The surface this antibody Fv covers on its target, a DUF4136 domain-containing protein from a Verrucomicrobiales bacterium, consists mainly of a long loop and neighboring strands that mix hydrophobic and charged side chains.

Target sequence: MKTLLCALLLTATLGCQSGSARVEQLFGGPQTMAALRAPDSTLAWRTSAKFAVKEGTETKGKLADYVILNGPVPVKESISTAIAGLLKKDIYEWNMAKGCEPIPGVAIEYTKGGDKLLIFFCFECDILLTYLNSKRVGGEDFDRIHRALAIEVKKIFTNDPAIQKL

Starting design: VH: EVQLVESGGGLVQPGRSLKLSCLASGSTLSIYGMKWIRQAPGKGLEWVASISRTELFIYYADTVKGRFTISRDNARNTLYLQMTSLRSEDTALYYCAASKSHKKYVKGDFWGPGTVVTVSS VL: EIVLTQSPTTMAASPGEKVTLNCLASSSIKYITWYQQKSGASPKLWIYGTSNLASGVPNRFSGSGSGTSYSLAISSMEAEDVATYYCLHYNVFTPGTFGAGTKLELK

In silico complex, binder last:
Amino acid sequence: MKTLLCALLLTATLGCQSGSARVEQLFGGPQTMAALRAPDSTLAWRTSAKFAVKEGTETKGKLADYVILNGPVPVKESISTAIAGLLKKDIYEWNMAKGCEPIPGVAIEYTKGGDKLLIFFCFECDILLTYLNSKRVGGEDFDRIHRALAIEVKKIFTNDPAIQKL
Amino acid sequence: EVQLVESGGGLVQPGRSLKLSCLASGSTLSIYGMKWIRQAPGKGLEWVASISRTELFIYYADTVKGRFTISRDNARNTLYLQMTSLRSEDTALYYCAASKSHKKYVKGDFWGPGTVVTVSS
Amino acid sequence: EIVLTQSPTTMAASPGEKVTLNCLASSSIKYITWYQQKSGASPKLWIYGTSNLASGVPNRFSGSGSGTSYSLAISSMEAEDVATYYCLHYNVFTPGTFGAGTKLELK
């Protein structure tokens, strides 16, 4: 089916994009992928898990299963597009064996219409988690785009020493 | 450095329930991912259930899904396995294990000596 | 979904012999974990991330592999290496999967 369009005119087109079905599922399906591809807005936060926050540190509420340390910060369209461009490609090492639990320090939310695609990034583990409207729909590694993704995230949190060390 | 001791095993009839406990000492349970692993007599290791530090990642083997519940009480430094609708196939030595990660890997874990569950008529 | 097939099921080796234990995954994976279990004892983490020795593991042990094929090797068998060795595939998003084990004996 997918090689049909890549054959002559056809096999080349399908051959280059045919593996994206698993990527689409990672982000919650075709409707949610529209938010990644063409969002109305993009916001970012610094996050953590409740148990990992120093006693006495004030948090600014919750974002799905995690706590907010700082934000939201509006994400410039150029940065939003660059990050989405990395995420929508089949760069994932499916069936990856990782034993670490992600404690994400960064969250990025792509909004389109009534849908909010929220993506948490743990750069220590290189694991991302995907949420659609505050419910987890996926998770996978991002080892292959760690450096490229970190470059873009540093542009969002310019005054954050922990982010700048990524 | 963490020491784990399981308890609550015993001889029970099929269809009955048991609750296993795993008490941690020497370190706080809150920094470990926790799991139950079982080993039937003369057989290999079987992953039964796991629960992350945040409790956001809880998973079961298909063989126990819907019948067993893993939980943790970090304040009491204890891990639990509630087992219901027990079958003869659940007869095994049940190990509690704590996992410590560094970056991407689980670099160390700690196991208790296990508690025996026998399901027999 | 990942099935791990360990071979051989049982192996015997004399002191000083090189030993190689194999673990075959049903699909390509990134790395494997190995456990050692001595008779009557709890399992111990032995090798993690395919090739990293756990704390206290003798340097005669090594791990290797990629894709679907992984192995644990002992450069020179010693009596204390008598045990059953299990490979494990674990992902934070799924339950772990053990191989059936390889029993290593003294010849």
């Amino acid at each position: 089916m997918k090689t049909l369009l890549c054959a002559l005119l056809l096999t080349a087109t399908l051959g280059c994009q045919s593996g994206s079905a698993r990527v689409e599922q990672l982000f919650g399906g075709p409707q949610t992928m529209a938010a990644l591809r063409a969002p109305d807005s993009t916001l970012a936060w610094r996050t953590s898990a409740k148990f990992a926050v120093k006693e006495g540190t004030e948090t600014k509420g919750k974002l799905a299963d995690y706590v907010i340390l700082n934000g939201p910060v509006p994400v410039k369209e150029s940065i939003s597009t660059a990050i989405a461009g990395l995420l929508k490609k089949d760069i994932y090492e499916w069936n990856m064996a990782k034993g670490c639990e992600p404690i994400p320090g960064v969250a990025i939310e792509y909004t389109k219409g009534g849908d909010k695609l929220l993506i948490f990034f743990c750069f220590e583990c290189d694991i991302l988690l995907t949420y659609l409207n505050s419910k987890r729909v996926g998770g996978e590694d991002f080892d292959r785009i760690h450096r490229a993704l970190a470059i873009e995230v540093k542009k969002i949190f310019t005054n954050d020493p922990a982010i700048q060390k990524l | 450095e963490v020491q784990l001791v399981e308890s609550g095993g015993g001889l029970v009839q099929p269809g009955r329930s048991l609750k296993l406990s795993c008490l941690a000492s020497g370190s706080t349970l809150s920094i470990y991912g926790m799991k139950w692993i079982r080993q039937a007599p003369g057989k290999g290791l079987e992953w039964v259930a796991s629960i992350s530090r945040t409790e956001l990642f809880i998973y079961y083997a298909d063989t126990v899904k819907g019948r067993f519940t893993i939980s943790r009480d970090n304040a009491r430094n204890t891990l639990y396995l509630q087992m219901t609708s027990l079958r003869s196939e659940d007869t095994a030595l049940y190990y509690c294990a704590a996992s410590k990660s560094h970056k991407k890997y689980v670099k160390g874990d700690f196991w208790g000596p296990g508690t025996v569950v026998t399901v027999s008529s | 979904e990942i099935v791990l097939t360990q071979s051989p099921t049982t192996m015997a080796a004399s002191p000083g012999e090189k030993v190689t234990l194999n673990c075959l995954a049903s699909s390509s994976i990134k790395y494997i974990t190995w456990y050692q279990q001595k008779s009557g004892a709890s399992p111990k983490l032995w090798i993690y991330g395919t090739s990293n020795l756990a704390s206290g593991v003798p340097n005669r042990f090594s791990g290797s592999g990629s894709g679907t094929s992984y192995s644990l090797a002992i450069s020179s068998m010693e009596a204390e290496d008598v045990a059953t060795y299990y490979c494990l595939h674990y992902n934070v998003f799924t339950p772990g999967t053990f191989g059936a084990g390889t029993k290593l004996e003294l010849k």

The structures and binding effects described here may be plausible, but all are computed, not measured. Binder residues are marked HC (heavy chain) or LC (light chain), and unmarked residues belong to the target. Numbering is sequential along each chain. Each mutant is compared with the template, the best design so far.

## Mutant 1: HC 56

HC Leu56Lys, in CDR-H2, decreases predicted affinity. The leucine rests against target Asp65 and Tyr66 while its backbone hydrogen-bonds to Arg136. Lysine forms a salt bridge with Asp65 but gives up the other two partners, apparently a poor exchange. The starting design remains the template.

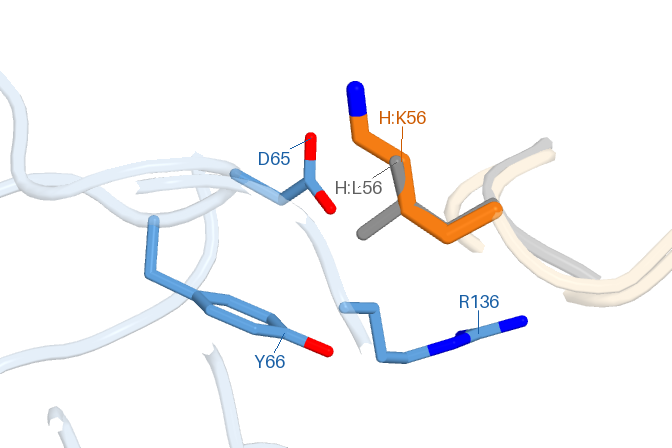
HC Leu56Lys, with the old side chain gray, the new one orange, and target Asp65, Tyr66 and Arg136 blue. In every panel, a dashed line is a polar contact in that particular model; a bond that most other predictions lack is treated as absent in the text.

## Mutant 2: HC 54 and 102

With HC Thr54Ser and HC His102Asn, predicted affinity increases. Serine lacks threonine's methyl group but preserves the Phe51 contact and both hydrogen bonds to Glu101. In CDR-H3, asparagine grazes Cys100, where histidine had no steady partner. HC Lys104 loses its salt bridges to Asp126 and Asp143, along with a repulsive approach to Lys98. These contacts do not clearly explain the gain, and both replacements are carried forward.

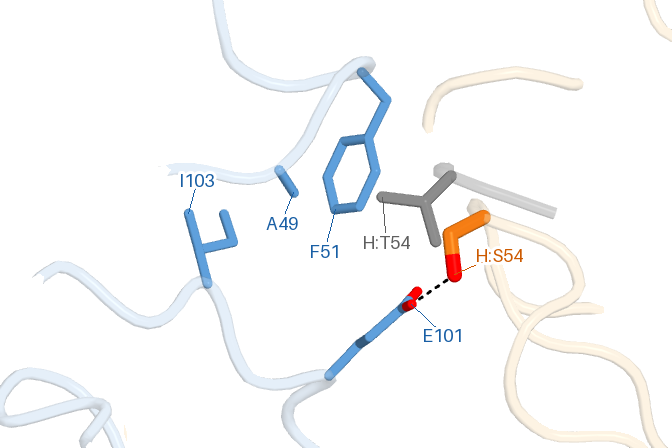
HC Thr54Ser beside target Phe51, Glu101 and Ile103.

## Mutant 3: HC 57 and LC 91

Pairing HC Phe57Gln with LC Asn91Leu sharply decreases predicted affinity. The phenylalanine ring lies against Glu101, Pro102, Leu129 and Arg136, a patch that polar glutamine only skims. In CDR-L3, leucine touches Asn95 but cannot reproduce asparagine's hydrogen bond to the Met96 backbone. Either loss could matter, and neither replacement is kept.

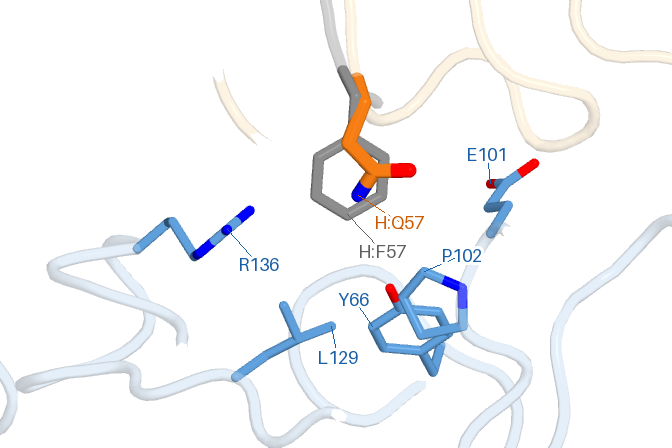
HC Phe57Gln among target Glu101, Pro102, Leu129 and Arg136.

## Mutant 4: HC 57 and 105

HC Phe57Gly and HC Tyr105Phe together bring a large decrease in predicted affinity. Glycine has no side chain to fill the ring's place, whereas either aromatic residue at HC 105 merely brushes Gly99. The missing ring is the likelier cause, though this pair cannot establish that.

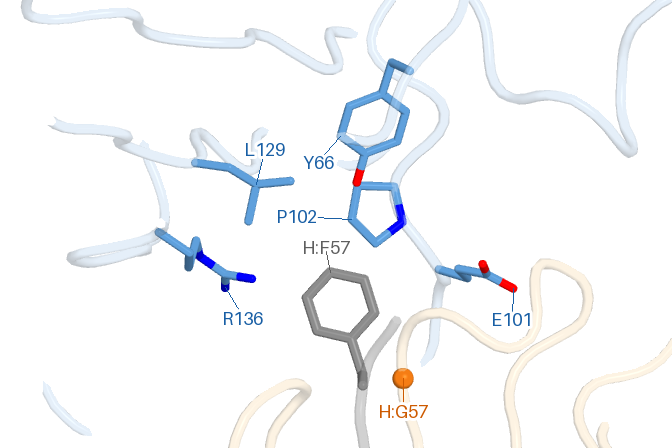
HC Phe57Gly with target Glu101, Pro102, Leu129 and Arg136.

## Mutant 5: HC 57

On its own, HC Phe57Leu greatly decreases predicted affinity. Leucine loses Leu129 and scarcely reaches Glu101, Pro102 and Arg136. As in both earlier mutants at this position, the neighboring HC Leu56 loses its backbone bond to Arg136. Hydrophobicity alone seems insufficient: the broad, flat ring probably both fills the patch and positions CDR-H2.

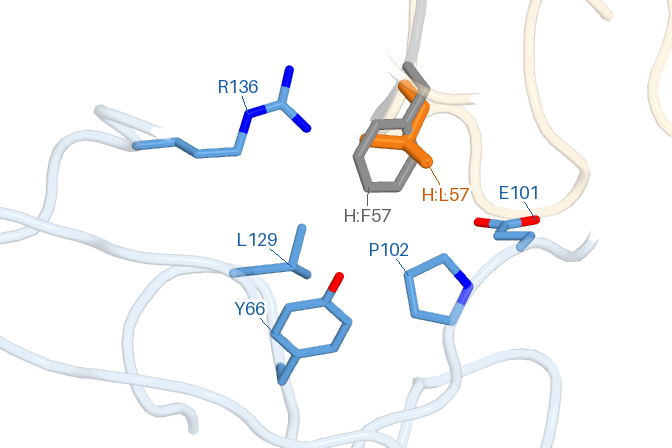
HC Phe57Leu near target Glu101, Pro102, Leu129 and Arg136.

## Mutant 6: HC 54 and 101

When HC Ser54Ala accompanies HC Ser101Arg, predicted affinity decreases steeply. Alanine still touches Phe51, but both hydrogen bonds from that position to Glu101 disappear. Arginine trades serine's bond to the Gly99 backbone for contact with Cys100 and a salt bridge to Glu124. LC Lys30 also loses its bridge to Glu93. The new charge pair seemingly cannot offset these losses.

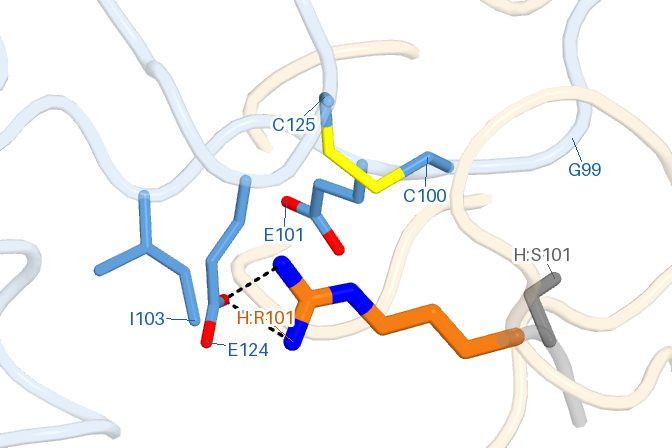
HC Ser101Arg with target Gly99, Cys100, Glu101 and Glu124.

## Mutant 7: LC 92

LC Val92Ile increases predicted affinity. The valine, in CDR-L3, shares a backbone hydrogen bond with Lys98; isoleucine instead leans against Glu101. Its extra carbon may fit the target loop more closely, since even glutamate offers a nonpolar stretch for packing. The replacement joins the template.

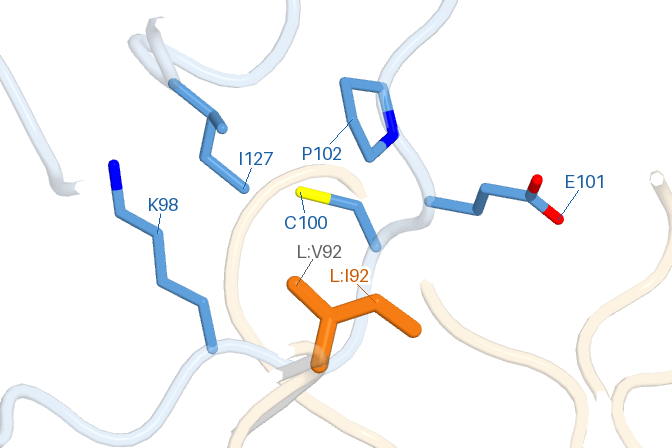
LC Val92Ile alongside target Lys98, Glu101 and Pro102.

## Mutant 8: LC 90 and 92

LC Tyr90Met with LC Ile92Leu leaves predicted affinity essentially unchanged. Tyrosine and methionine both make only glancing contact around Ala97 and Lys98, while leucine shifts the packing at LC 92 from Glu101 to Pro102. These hydrophobic alternatives appear tolerable together, but are not adopted.

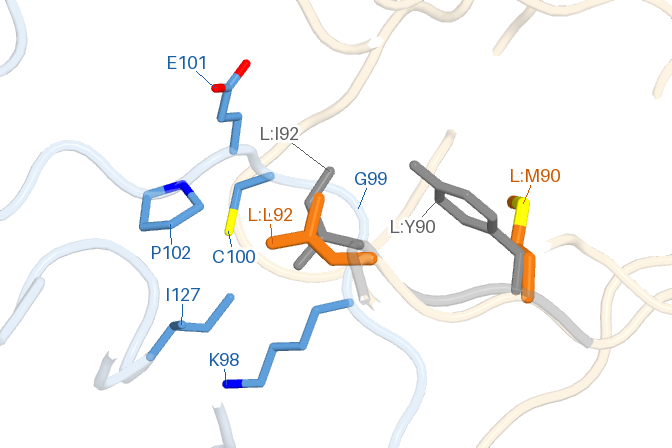
LC Ile92Leu and LC Tyr90Met by target Lys98, Gly99, Glu101 and Pro102.

## Mutant 9: HC 54 and LC 93

For HC Ser54Arg plus LC Phe93Met, the decrease in predicted affinity is large. In the template, the serine bonds to Glu101 and the phenylalanine covers Ile127, Leu129 and Gly139. The mutant cannot be placed reliably on the target, so there are no new contacts to interpret.

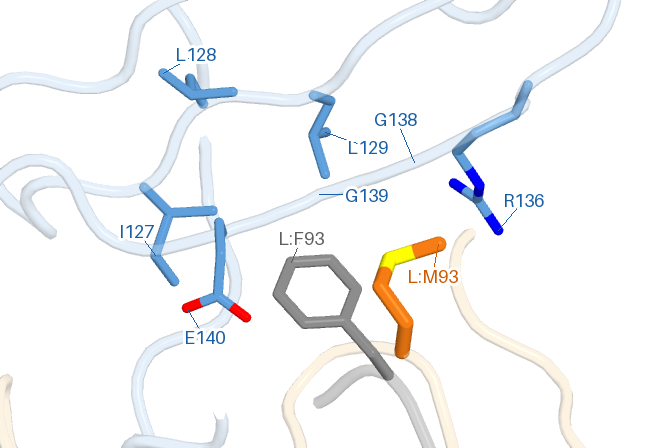
LC Phe93Met with target Ile127, Leu129 and Gly139.

## Mutant 10: LC 31

LC Tyr31Phe, which removes a hydroxyl from CDR-L1, decreases predicted affinity. Tyrosine contacts Met96 and Ala97, but phenylalanine retains only Ala97. Hydrogen bonds from LC His89 to the Asn95 backbone and from HC Tyr59 to Arg136 also vanish, suggesting that the hydroxyl helps seat the binder. Tyrosine stays.

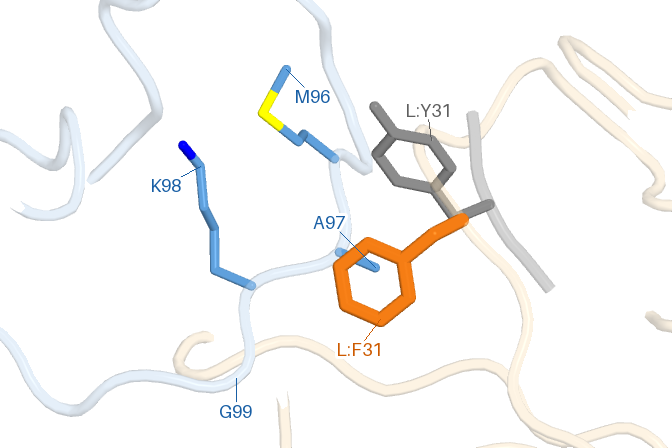
LC Tyr31Phe next to target Met96 and Ala97.

## Mutant 11: HC 56 and LC 90

Combining HC Leu56Lys and LC Tyr90Asp strongly decreases predicted affinity. Lysine again gains the Asp65 salt bridge at the expense of Tyr66 and Arg136. Aspartate, like the tyrosine before it, only brushes Ala97 and Lys98, and it forms no salt bridge. It may add to the penalty seen in mutant 1, although the template has changed since then.

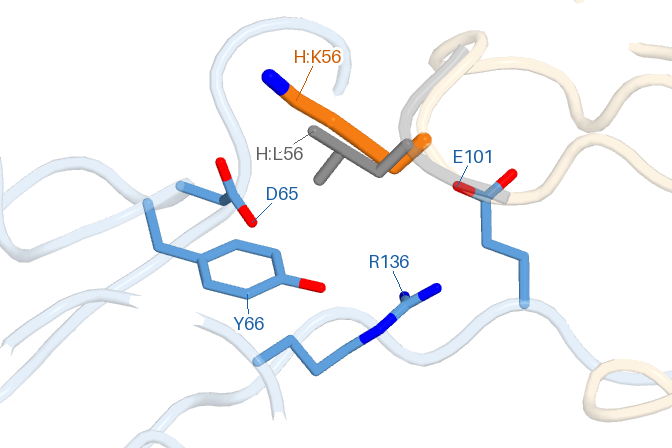
HC Leu56Lys amid target Asp65, Tyr66, Glu101 and Arg136.

## Mutant 12: HC 54

With HC Ser54Tyr alone, predicted affinity decreases sharply. Tyrosine spreads across Phe51, Glu101 and Ile103 and keeps the backbone bond to Glu101, but the side-chain bond is gone. HC Arg53 also leaves Phe51, and HC Lys104 loses its backbone bond to Gly99. A small, well-placed hydroxyl seems worth more here than extra packing.

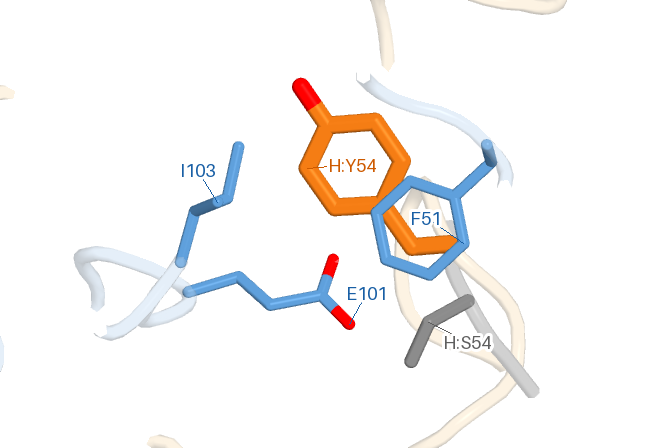
HC Ser54Tyr against target Phe51, Glu101 and Ile103.

## Mutant 13: LC 28

LC Ser28Ala makes no appreciable difference to predicted affinity. Both residues sit at the fringe of the interface, in faint contact with Trp94 and Asn95, so this hydroxyl probably contributes little. The template keeps serine.

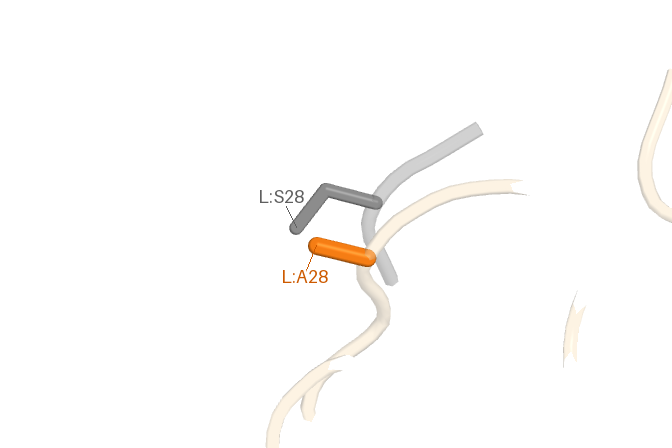
LC Ser28Ala, with no target residue close enough to be drawn.

## Mutant 14: HC 54 and 59

HC Ser54His together with HC Tyr59Arg greatly decreases predicted affinity. Histidine touches Phe51 and Glu101 but lacks serine's side-chain hydrogen bond. Arginine exchanges tyrosine's bond to Arg136 for a positive charge beside that already positive residue, and HC Leu56 loses its hold on Asp65 and Arg136. Both replacements plausibly contribute.

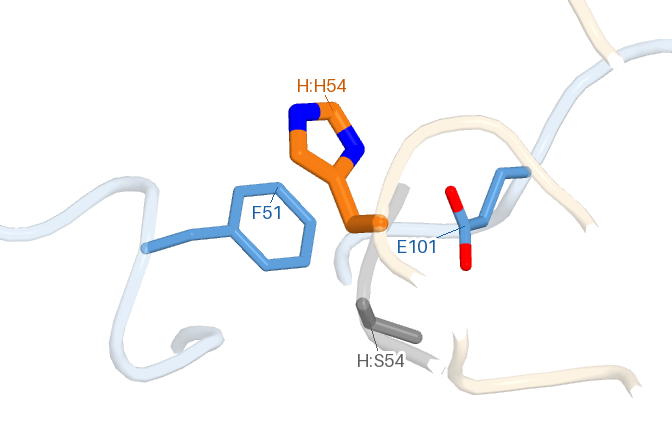
HC Ser54His beside target Phe51 and Glu101.

## Mutant 15: HC 100 and 108

HC Lys100Asp and HC Gly108Ile, both in CDR-H3, increase predicted affinity. Neither original residue contacts the target steadily, and afterward only the aspartate grazes Gly99. Nearby, however, HC Ser101 swaps its bond to Gly99 for a backbone bond with Glu101, and HC Lys103 gains one with Cys100. The pair may act indirectly by reshaping CDR-H3, and both enter the template.

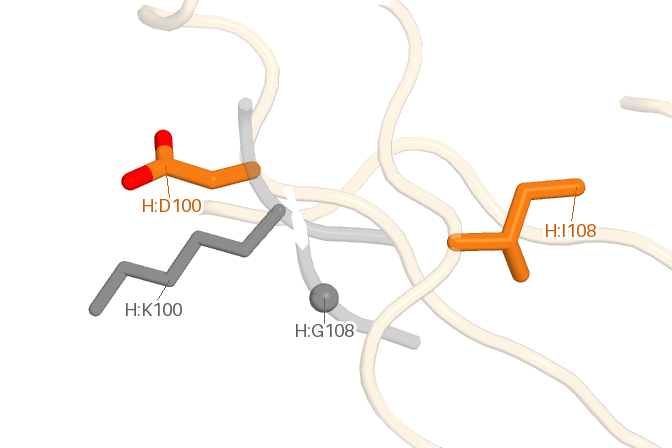
HC Lys100Asp and HC Gly108Ile, with no target residue near enough to be drawn.

## Mutant 16: HC 59

After HC Tyr59Trp, predicted affinity holds about level. In this template the tyrosine only skims Arg136, and tryptophan finds no steady partner, so there appears to be little to lose. The replacement is not kept.

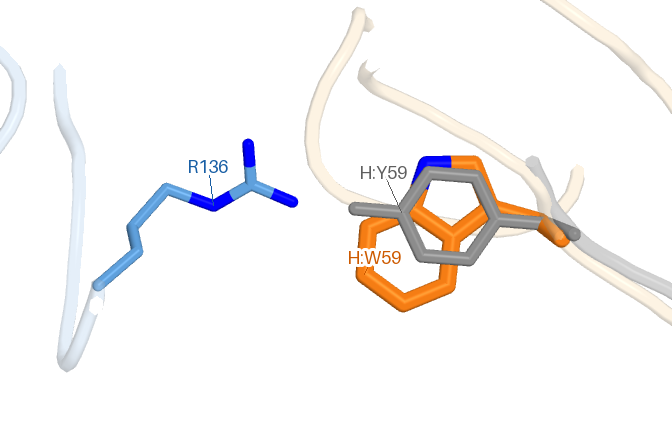
HC Tyr59Trp with target Arg136.

## The resulting design and the target's preferences

The best design overall is mutant 15, which carries HC Thr54Ser, HC Lys100Asp, HC His102Asn, HC Gly108Ile and LC Val92Ile. Its predicted affinity is far higher than that of the starting design, and its interface is modelled with confidence.

Final sequence: VH: EVQLVESGGGLVQPGRSLKLSCLASGSTLSIYGMKWIRQAPGKGLEWVASISRSELFIYYADTVKGRFTISRDNARNTLYLQMTSLRSEDTALYYCAASDSNKKYVKIDFWGPGTVVTVSS VL: EIVLTQSPTTMAASPGEKVTLNCLASSSIKYITWYQQKSGASPKLWIYGTSNLASGVPNRFSGSGSGTSYSLAISSMEAEDVATYYCLHYNIFTPGTFGAGTKLELK

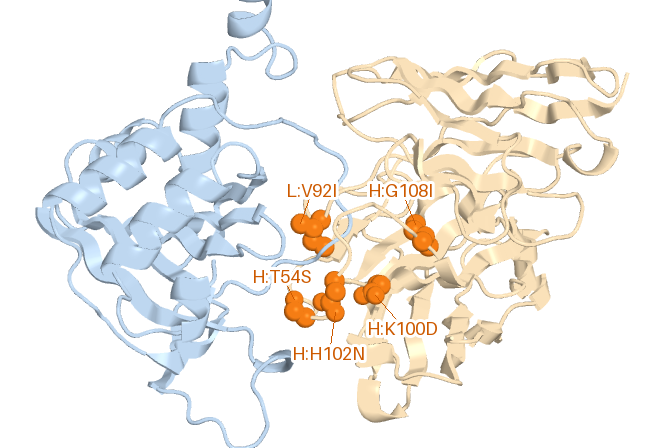
The whole final complex, with the target pale blue, the binder pale orange, and side chains that differ from the start as orange spheres.

The predictions favor a binder that surrounds target Glu101 with hydrogen bonds from HC Ser52, the HC Arg53 backbone and a small hydroxyl residue at HC 54, preferably serine. Beside these, they favor phenylalanine at HC 57 over Pro102 and Leu129, and leucine at HC 56 against Asp65 and Tyr66. LC Phe93 covers the hydrophobic strand surface, though it is never tested alone.

Along the long target loop, the preferred design has tyrosine at LC 31, a branched hydrophobic residue such as isoleucine at LC 92, and a CDR-H3 that pairs backbone to backbone with Gly99 through Glu101. LC 28 and, in the final template, HC 59 tolerate conservative replacements. The predictions argue against bulk or a missing hydroxyl at HC 54, against removing the ring at HC 57, and against giving up established packing and hydrogen bonds for a single new salt bridge.